# Designing an antibody against a LITAF domain-containing protein

The target is a LITAF domain-containing protein from Saprolegniaceae, or possibly one domain of it: MYRNWTVFCNGCKTKLVDYGKRGSGTSSLVKLLPERILKSYFPPSAPMGTCPHCANVFARPMLYKGQPAWKLMTQKIFVKK

The starting antibody Fv, with its heavy chain (HC) and light chain (LC) each numbered sequentially: VH: QVQLVQSGAEVKKPGSSVKVSCKASGGFYRAKSLSWVRQAPGQGLEWMGWIFPVIGLTNYAQKFQGRVIITADESSNTAYMELNSLKSEDTAVYYCAKYLVEEDDNGDPVVTFAFDIWGQGTMVTVSS VL: DIVLTQTPLSLPVSLGDQASISCRSSQSLVDSEGNNQLHWYLQKPGQSPKLLIYKASNRFSGVPDRFSGSGSGTDFTLKISRVEAEDLGVYFCSQGLSYKTITFGAGTKLELK

The two are predicted to dock like this:
């Protein structure tokens, strides 16, 4: 089962990404995996992890089982279904 | 099912550039990650780099850093590989290929850097 | 870079023979999850490579069970229990331990005697 969640900047309320979340067991989103990012609202070349509108830092680079990912600072974002 | 369909063969002069396209077609597919791999006649396989198109993230093999540009047009599900300053040793078949994606126990996608779908290949010949 | 050395480079067989191909890595291919990131492909003349085995021993969908992969760390083997005509071609091992570099062995040509 596959859910489409929209991730927003908590500072300026702008959209950041649309993210595919699997299953219903997880109540919070803690990381972004590139394979689950369905849409990016970032300008071209803007780095993932900093809001391109207000510069709020909402995630840091990480590795997840050998692949690139971003660890979310969950207090810096909110999610809508 | 997803298919990777590449642009046609090209003949180029030394010093010029080539841009090869790779379109994902068949079934519903938004390009997630693609690699480019080349094979000179009678030779082995050589990885050139990859792209995650939705976020524009790229990584290039050191040998090609500064000469290769991998881009994507998400709206058309097409990736591109441009190789500049061509030499005769760049004569090769160029492939695009997709990584195997599985899920872990948490349902998270895990990429295995093994290529489960390959394009048909594009022959690029560099000669004077 | 991680170097993969395949042996033999040419393997002449008769149909029905068992065939064995070796791939040796200059470094351990065990990732942080304990998986061996070594993969095998077959390339037939005029065709793109096709995935046979991933993570040392997992048979890819549609690959006949006469193909098996084994090994760990630095030493890996692909076996074909009974070679058929459709198995002829060039076999490559590859490694993908890090997303930053992917390398291939030089290939092993499986051909009729």
């Amino acid at each position: 089962m596959y859910r489409n969640w929209t991730v927003f900047c908590n500072g300026c309320k702008t959209k950041l990404v649309d993210y595919g979340k699997r299953g219903s067991g997880t109540s919070s989103l803690v990381k972004l995996l590139p394979e689950r990012i369905l849409k990016s609202y970032f300008p071209p070349s803007a780095p993932m992890g900093t809001c391109p509108h207000c510069a709020n830092v909402f995630a840091r680079p990480m590795l997840y089982k050998g692949q690139p990912a971003w660890k979310l600072m969950t207090q810096k974002i909110f999610v809508k279904k | 099912q997803v298919q990777l369909v590449q642009s046609g063969a090209e003949v180029k002069k030394p010093g010029s550039s080539v841009k090869v396209s790779c379109k994902a077609s068949g079934g519903f597919y938004r390009a997630k990650s693609l690699s480019w791999v080349r094979q000179a006649p009678g030779q082995g396989l050589e990885w050139m780099g990859w792209i995650f198109p939705v976020i524009g993230l790229t990584n290039y093999a050191q040998k090609f850093q500064g000469r290769v540009i991998i881009t994507a047009d998400e709206s058309s599900n097409t990736a591109y590989m441009e190789l500049n300053s061509l030499k005769s040793e760049d004569t090769a078949v160029y492939y695009c290929a997709k990584y195997l994606v599985e899920e872990d126990d948490n349902g998270d996608p895990v990429v295995t850097f093994a290529f489960d779908i390959w394009g048909q290949g594009t022959m690029v010949t560099v000669s004077s | 870079d991680i170097v993969l050395t395949q042996t033999p480079l040419s393997l002449p067989v008769s149909l029905g023979d068992q065939a064995s191909i070796s791939c040796r890595s200059s470094q351990s291919l065990v990732d942080s999850e304990g998986n061996n990131q070594l993969h095998w492909y077959l390339q037939k003349p005029g065709q793109s490579p096709k995935l046979l085995i991933y993570k040392a021993s997992n048979r890819f969908s549609g690959v006949p069970d006469r193909f098996s992969g084994s090994g760990s760390g630095t030493d890996f083997t692909l076996k074909i229990s009974r070679v058929e005509a459709e198995d002829l071609g060039v076999y490559f091992c590859s490694q993908g331990l890090s997303y930053k570099t992917i390398t291939f062995g030089a290939g092993t040509k499986l051909e009729l005697k």

Every structure and binding outcome here comes from computation, and none from measurement.

## The HC loops around target E35, R36 and I37

Is the design with HC I55V and HC F113W a weaker or stronger partner for the target?

Result: Stronger, by prediction, and both substitutions are carried forward. In CDR-H3, HC F113 only grazes target G66, whereas tryptophan, whose ring has an NH to donate, hydrogen-bonds to the G66 backbone and rests against Q67. In CDR-H2, the smaller HC V55 keeps target I37 but lets go of W70. The new hydrogen bond is a plausible cause, though the substitutions are not tested separately.

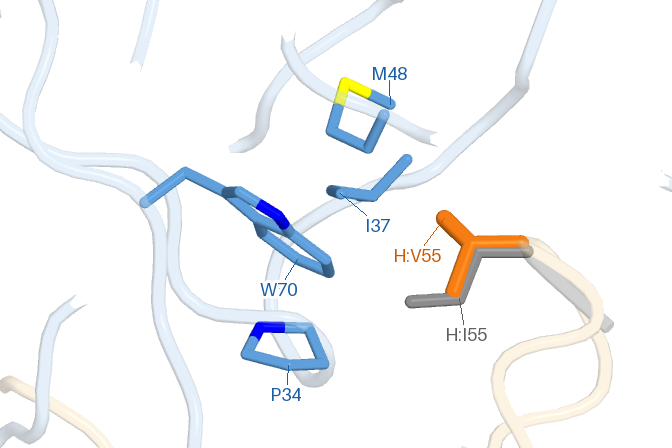
HC I55V beside target P34, I37 and W70, with the old side chain gray, the new one orange and target residues blue. Only one of the repeated predictions is pictured each time, with dashes for its possible hydrogen bonds; the text counts only contacts that most of the models share.

True or false: with HC G107Q and HC D108V, predicted binding falls below that of the best design so far?

Result: True, it is expected to bind less well. In CDR-H3, HC D108 forms a salt bridge with target K31, another with R36, and a hydrogen bond to Y64; valine merely leans on Y64. HC Q107 also loses glycine's backbone hydrogen bond to target R36. This patch seems to need polar partners.

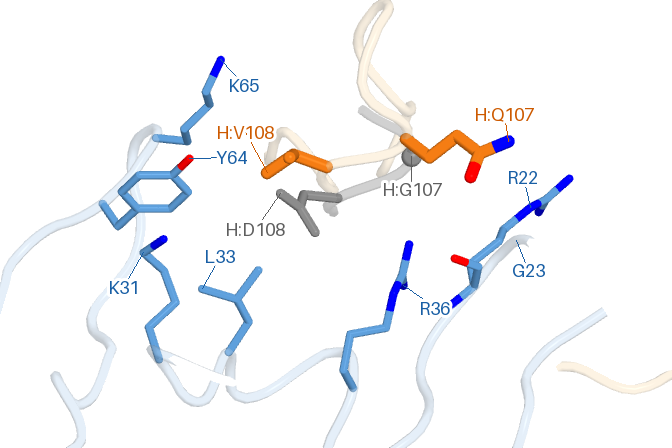
HC D108V and HC G107Q among target R22, K31, R36 and Y64.

Is the design with HC V55N and HC G107D better, worse or the same for binding?

Result: Worse, in the prediction. No reliable bound structure emerges, so the new contacts are unknown. Polar asparagine may suit target I37 poorly, or aspartate may disturb the backbone bond to target R36; this pair cannot tell us which.

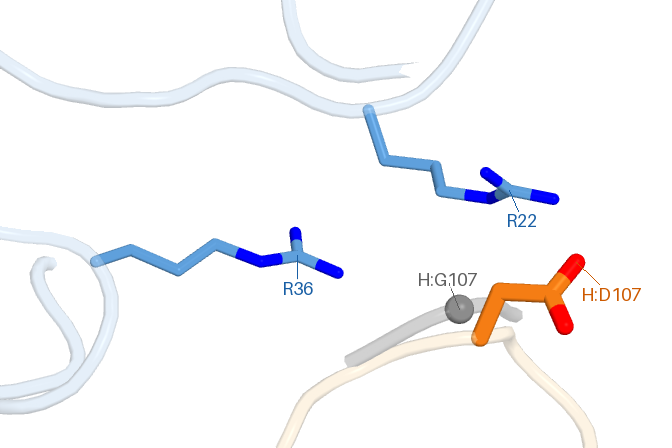
HC G107D near target R22 and R36.

How would you characterise the effect of HC V54E with HC Y99E?

Result: Impaired binding is predicted. HC V54 lies against target I37 and K39, while glutamate touches only L38, suggesting that a charge fits poorly here despite the nearby lysine. HC position 99 has no lasting target contact in either form, so any effect there is probably indirect.

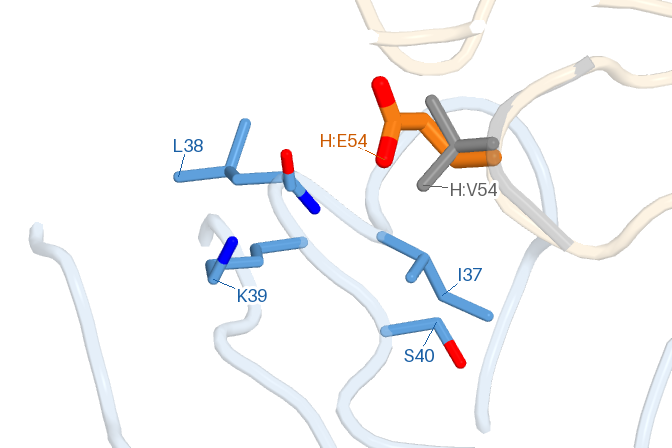
HC V54E alongside target I37, L38 and K39.

Do HC K32N and HC W113L make a weaker or stronger partner?

Result: Much weaker, the prediction says. In CDR-H1, HC K32 lies against target E35 and makes a backbone hydrogen bond with it, while HC W113 engages G66 and Q67. The variant cannot be placed with confidence, but asparagine's shorter reach and leucine's lack of a ring NH could both matter.

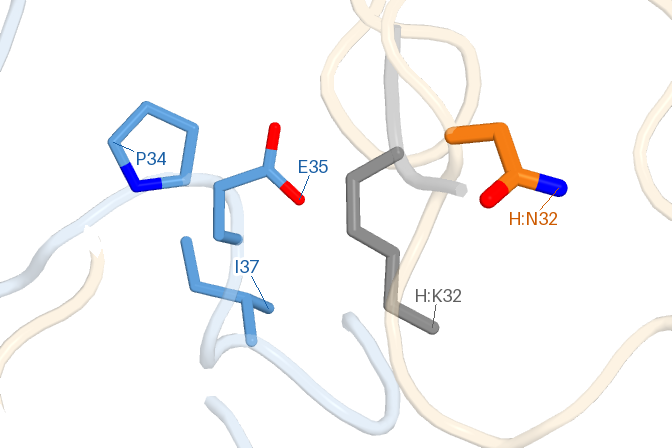
HC K32N near target P34, E35 and I37.

True or false: with HC K32R and HC G107D, the antibody no longer matches the best design so far?

Result: False; it is now predicted to bind better, and both substitutions stay. HC R32 forms a salt bridge with target E35. HC D107 keeps the backbone bond to target R36 and adds contact with R22, against which HC E103 now also settles, although HC V101 leaves E35. Matching charges may help at both sites. Since HC G107D is tolerated here, suspicion for the earlier setback shifts toward HC V55N.

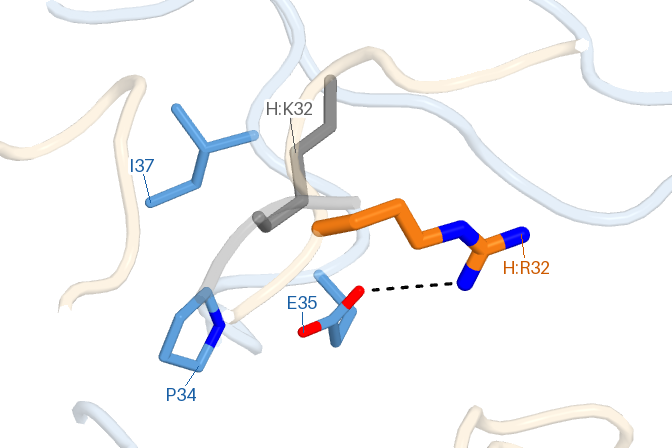
HC K32R beside target P34, E35 and I37.

## The patches around target P68 and Y64

Can you tell whether HC V54I with HC L57R is better, worse or the same?

Result: Far worse, as computed, with no dependable placement on the target. Beforehand, HC V54 touches target I37 and K39, and HC L57 covers P68 and W70. Putting charged arginine against those rings looks more disruptive than slightly enlarging valine, but that is an inference.

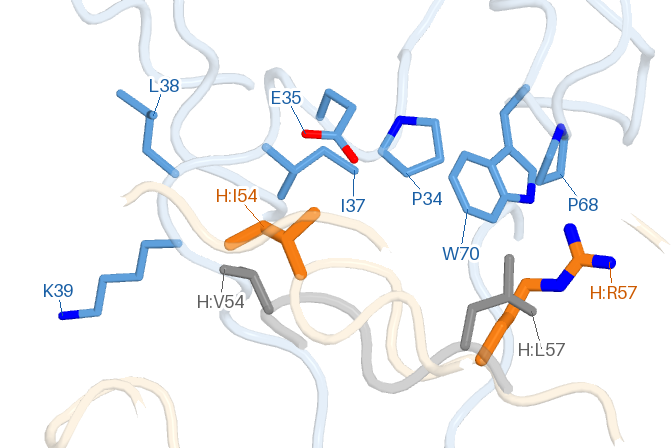
HC V54I and HC L57R laid onto the earlier design's pose, near target I37, K39, P68 and W70.

What happens to binding with HC L57K and LC Y99A?

Result: It is predicted to be severely impaired, and the bound arrangement is uncertain. LC Y99, in CDR-L3, normally lies across target L63 and P68. Alanine removes its ring, while lysine brings charge to the HC position facing target P68 and W70. Either could undermine this nonpolar patch.

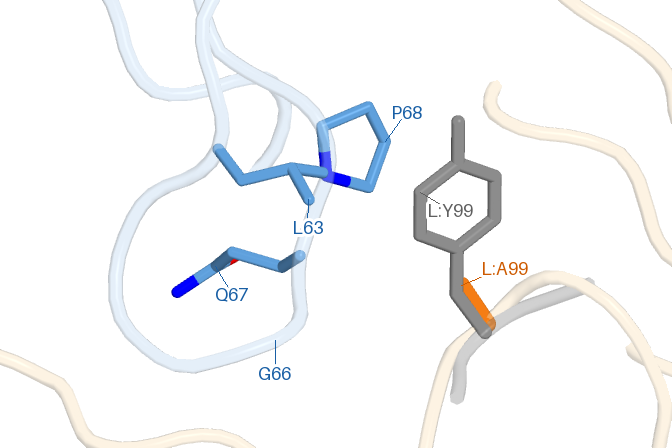
LC Y99A laid onto the earlier design's pose, near target L63 and P68.

Is the design with HC D108Y and LC Y99V a weaker or stronger partner?

Result: Much weaker, by prediction. HC Y108 still touches target K31, L33 and Y64, but without aspartate's salt bridge or hydrogen bond. LC V99 loses target L63 and only brushes P68, and HC W113 loses its bond to the G66 backbone. Lost polar pairing and thinner packing may both contribute.

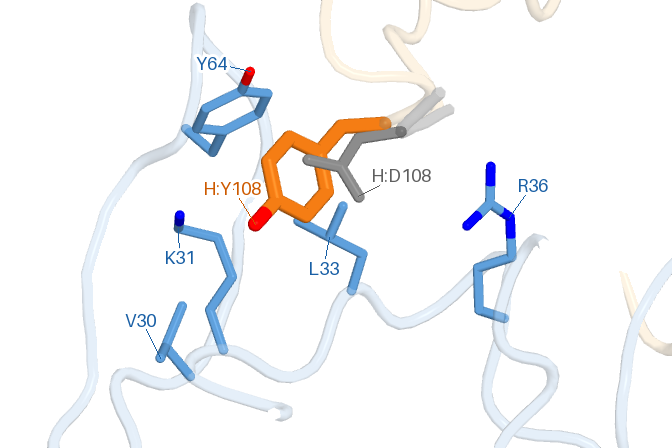
HC D108Y among target K31, L33, R36 and Y64.

True or false: HC A31H with HC D108W binds less well than the best design so far?

Result: True, according to the prediction. HC H31 skims target E35, where alanine has no steady contact. HC W108 sits against target K31, L33 and Y64 but forfeits aspartate's polar bonds. Together with valine and tyrosine, it suggests that nonpolar contact cannot replace the acid here.

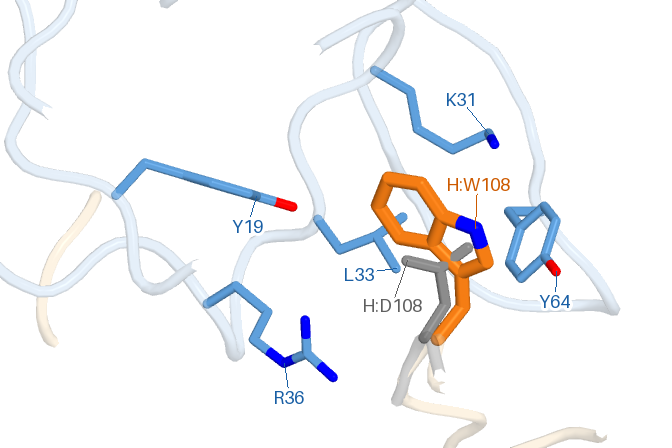
HC D108W among target K31, L33, R36 and Y64.

Do HC F52V and HC D107P leave binding better, worse or the same?

Result: Far worse, as modelled, with no trustworthy complex to inspect. The HC F52 ring spans target P34, E35 and P68, probably too wide a surface for valine. Proline removes the charge at HC position 107 and constrains a backbone that otherwise bonds to target R36.

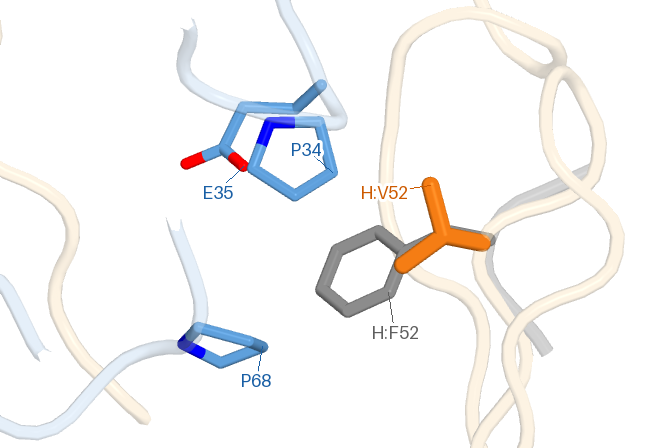
HC F52V facing target P34, E35 and P68.

How would you describe binding with HC L57Y and LC Y99D?

Result: Greatly impaired, in the prediction. HC Y57 keeps leucine's contacts with target P68 and W70, and HC V101 regains E35, but LC D99 loses L63 and holds only P68. Every replacement of LC Y99 has accompanied a large drop, which suggests its ring matters, although none is tested alone.

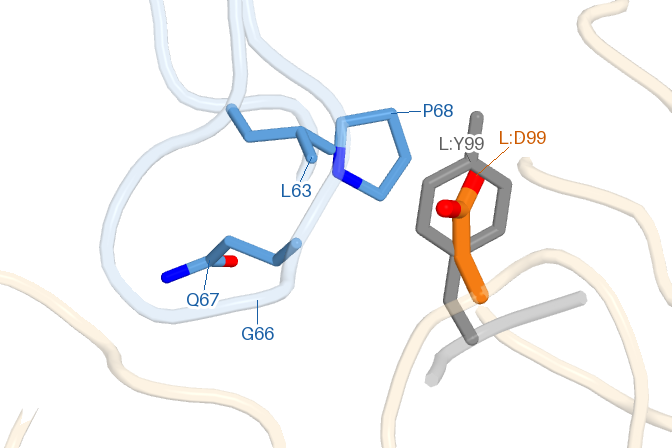
LC Y99D beside target L63, Q67 and P68.

## CDR-H3 and its neighbouring loops

Do HC Y99L and HC T112I give a weaker or stronger partner?

Result: Stronger, the computation says, and both are carried forward. Neither CDR-H3 position steadily touches the target, before or after. Elsewhere, HC V101 gains target E35 and HC F52 loses P68. The contacts do not explain the gain; a change in the loop's internal packing is one possibility.

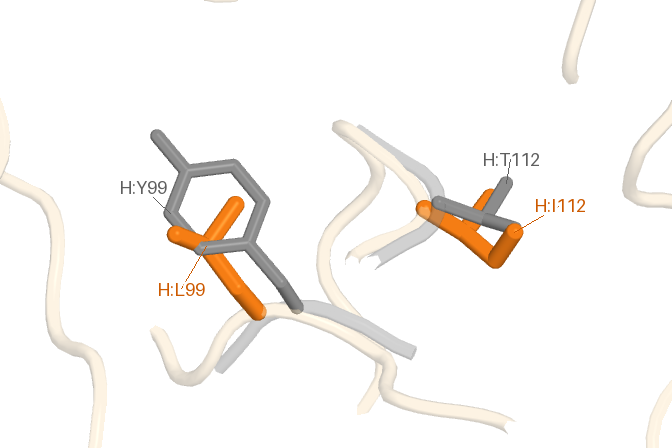
HC Y99L and HC T112I, with no target residue close enough to draw.

True or false: with HC L57G and HC E103D, binding falls short of the best design so far?

Result: True, and by a wide predicted margin. Glycine gives up leucine's hold on target P68 and W70. HC D103 remains salt-bridged to target R22 and R36, but the shorter side chain no longer lies along R22. HC F52 also trades target E35 for P68, which HC W113 loses. Preserving charge is apparently not enough when so much packing goes.

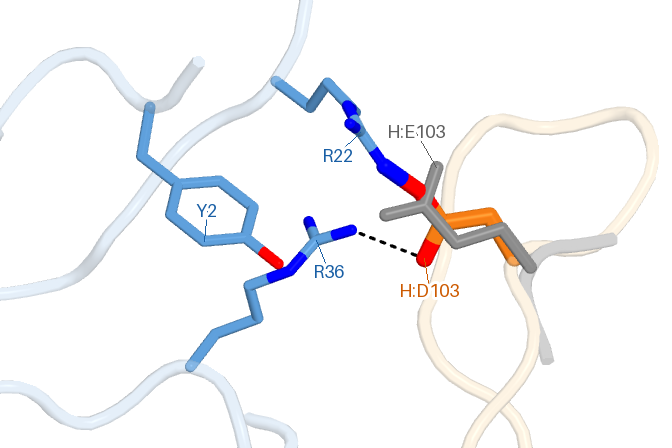
HC E103D near target Y2, R22 and R36.

Is the design with HC R32Q and HC V54T better, worse or the same?

Result: Far worse for predicted binding. HC T54 keeps valine's contacts and adds a hydrogen bond to the target I37 backbone. However, HC Q32 loses arginine's grip on target E35, and HC S33 and HC V101 lose interactions with it too, though HC V111 moves in. Disruption around E35 plausibly outweighs the added bond.

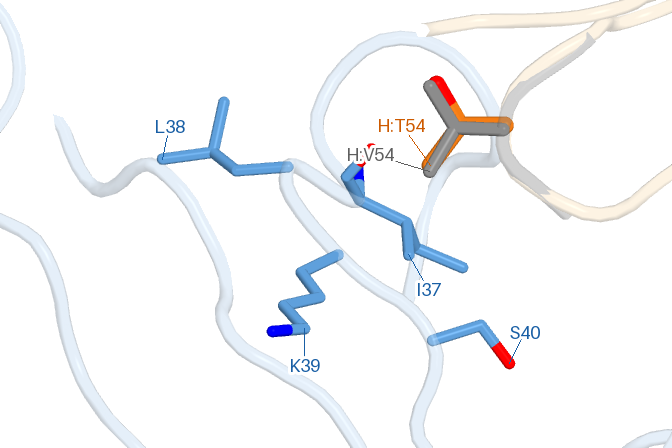
HC V54T alongside target I37, L38 and K39.

What is the binding outcome of HC V54I with HC P109N?

Result: Improved binding is predicted, and both substitutions are kept. Unlike proline, HC N109 has a side-chain amide, and it hydrogen-bonds to target Y2 and R36, retaining the backbone bond to Q67 while giving up L33. HC I54 touches target I37, L38 and K39, as valine does. HC Y29 gains target L38, HC D104 settles against Y64 and HC R32 recovers its E35 salt bridge, while HC V110 leaves K65. The new polar bonds may explain the gain, and the tolerance of isoleucine points to HC L57R in the earlier pairing.

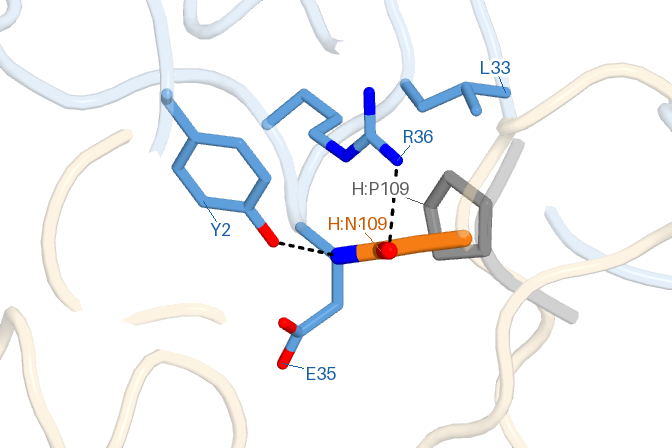
HC P109N among target Y2, L33, E35 and R36.

Is the antibody with HC S33R and HC V55A a weaker or stronger partner?

Result: Much weaker, by prediction, with no convincing bound structure. Small HC S33 hydrogen-bonds to target E35, and arginine may be too bulky there despite its complementary charge. Alanine probably also thins the contact that HC V55 now makes with target I37 and W70.

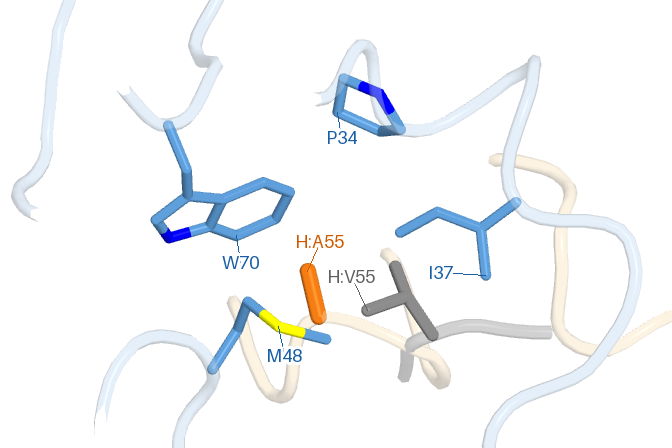
HC V55A near target P34, I37, M48 and W70.

True or false: with HC I54Y and HC V101L, the antibody binds less well than the best design so far?

Result: True, its predicted binding is weaker. HC Y54 keeps target I37 and L38 but loses K39. HC L101 still touches target E35, yet the HC R32 salt bridge and HC S33 hydrogen bonds to that residue disappear, perhaps through crowding. New bonds from HC E103 to target Y2 and from HC D107 to target K21 apparently do not compensate.

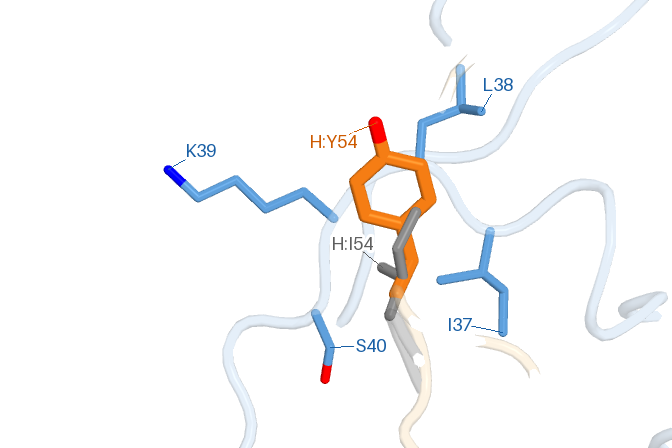
HC I54Y alongside target I37, L38 and K39.

## The whole interface

The best design overall carries HC K32R, V54I, I55V, Y99L, G107D, P109N, T112I and F113W, with LC unchanged. It is predicted to bind far better than the start, through a confidently modelled interface.

Its sequence: VH: QVQLVQSGAEVKKPGSSVKVSCKASGGFYRARSLSWVRQAPGQGLEWMGWIFPIVGLTNYAQKFQGRVIITADESSNTAYMELNSLKSEDTAVYYCAKLLVEEDDNDDNVVIWAFDIWGQGTMVTVSS VL: DIVLTQTPLSLPVSLGDQASISCRSSQSLVDSEGNNQLHWYLQKPGQSPKLLIYKASNRFSGVPDRFSGSGSGTDFTLKISRVEAEDLGVYFCSQGLSYKTITFGAGTKLELK

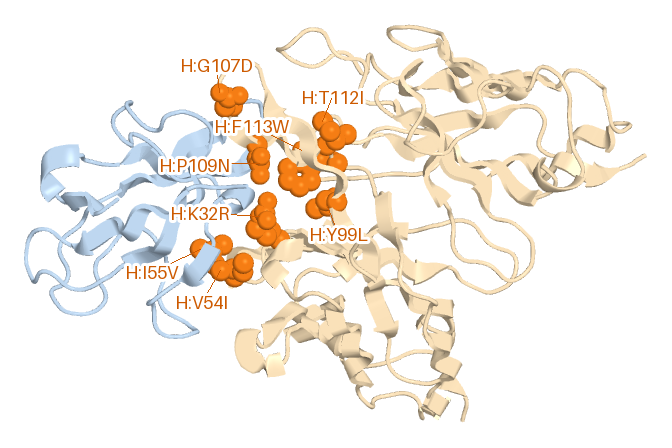
The final complex, with the target pale blue, the binder pale orange and side chains that differ from the start as orange spheres.

So what does this target want? Because substitutions come in pairs, each preference is an inference. The predictions favor acids at HC 103, 104, 107 and 108, facing target R22, K31, R36 and K65. Around target E35, they favor arginine at HC 32 with compact HC S33 and HC V101, and nearby a hydrogen-bonding asparagine at HC 109.

On the less polar surface, they favor branched hydrophobic side chains at HC 54, 55 and 57 against target I37, P68 and W70. Aromatic rings suit HC 52 against target P34, HC 113 against Q67 and P68, and LC 99 against L63 and P68. They disfavor charge at HC 54 or 57, shrinking those rings, trading HC D108 for a hydrophobic residue, and gaining contacts elsewhere at the expense of the network around target E35.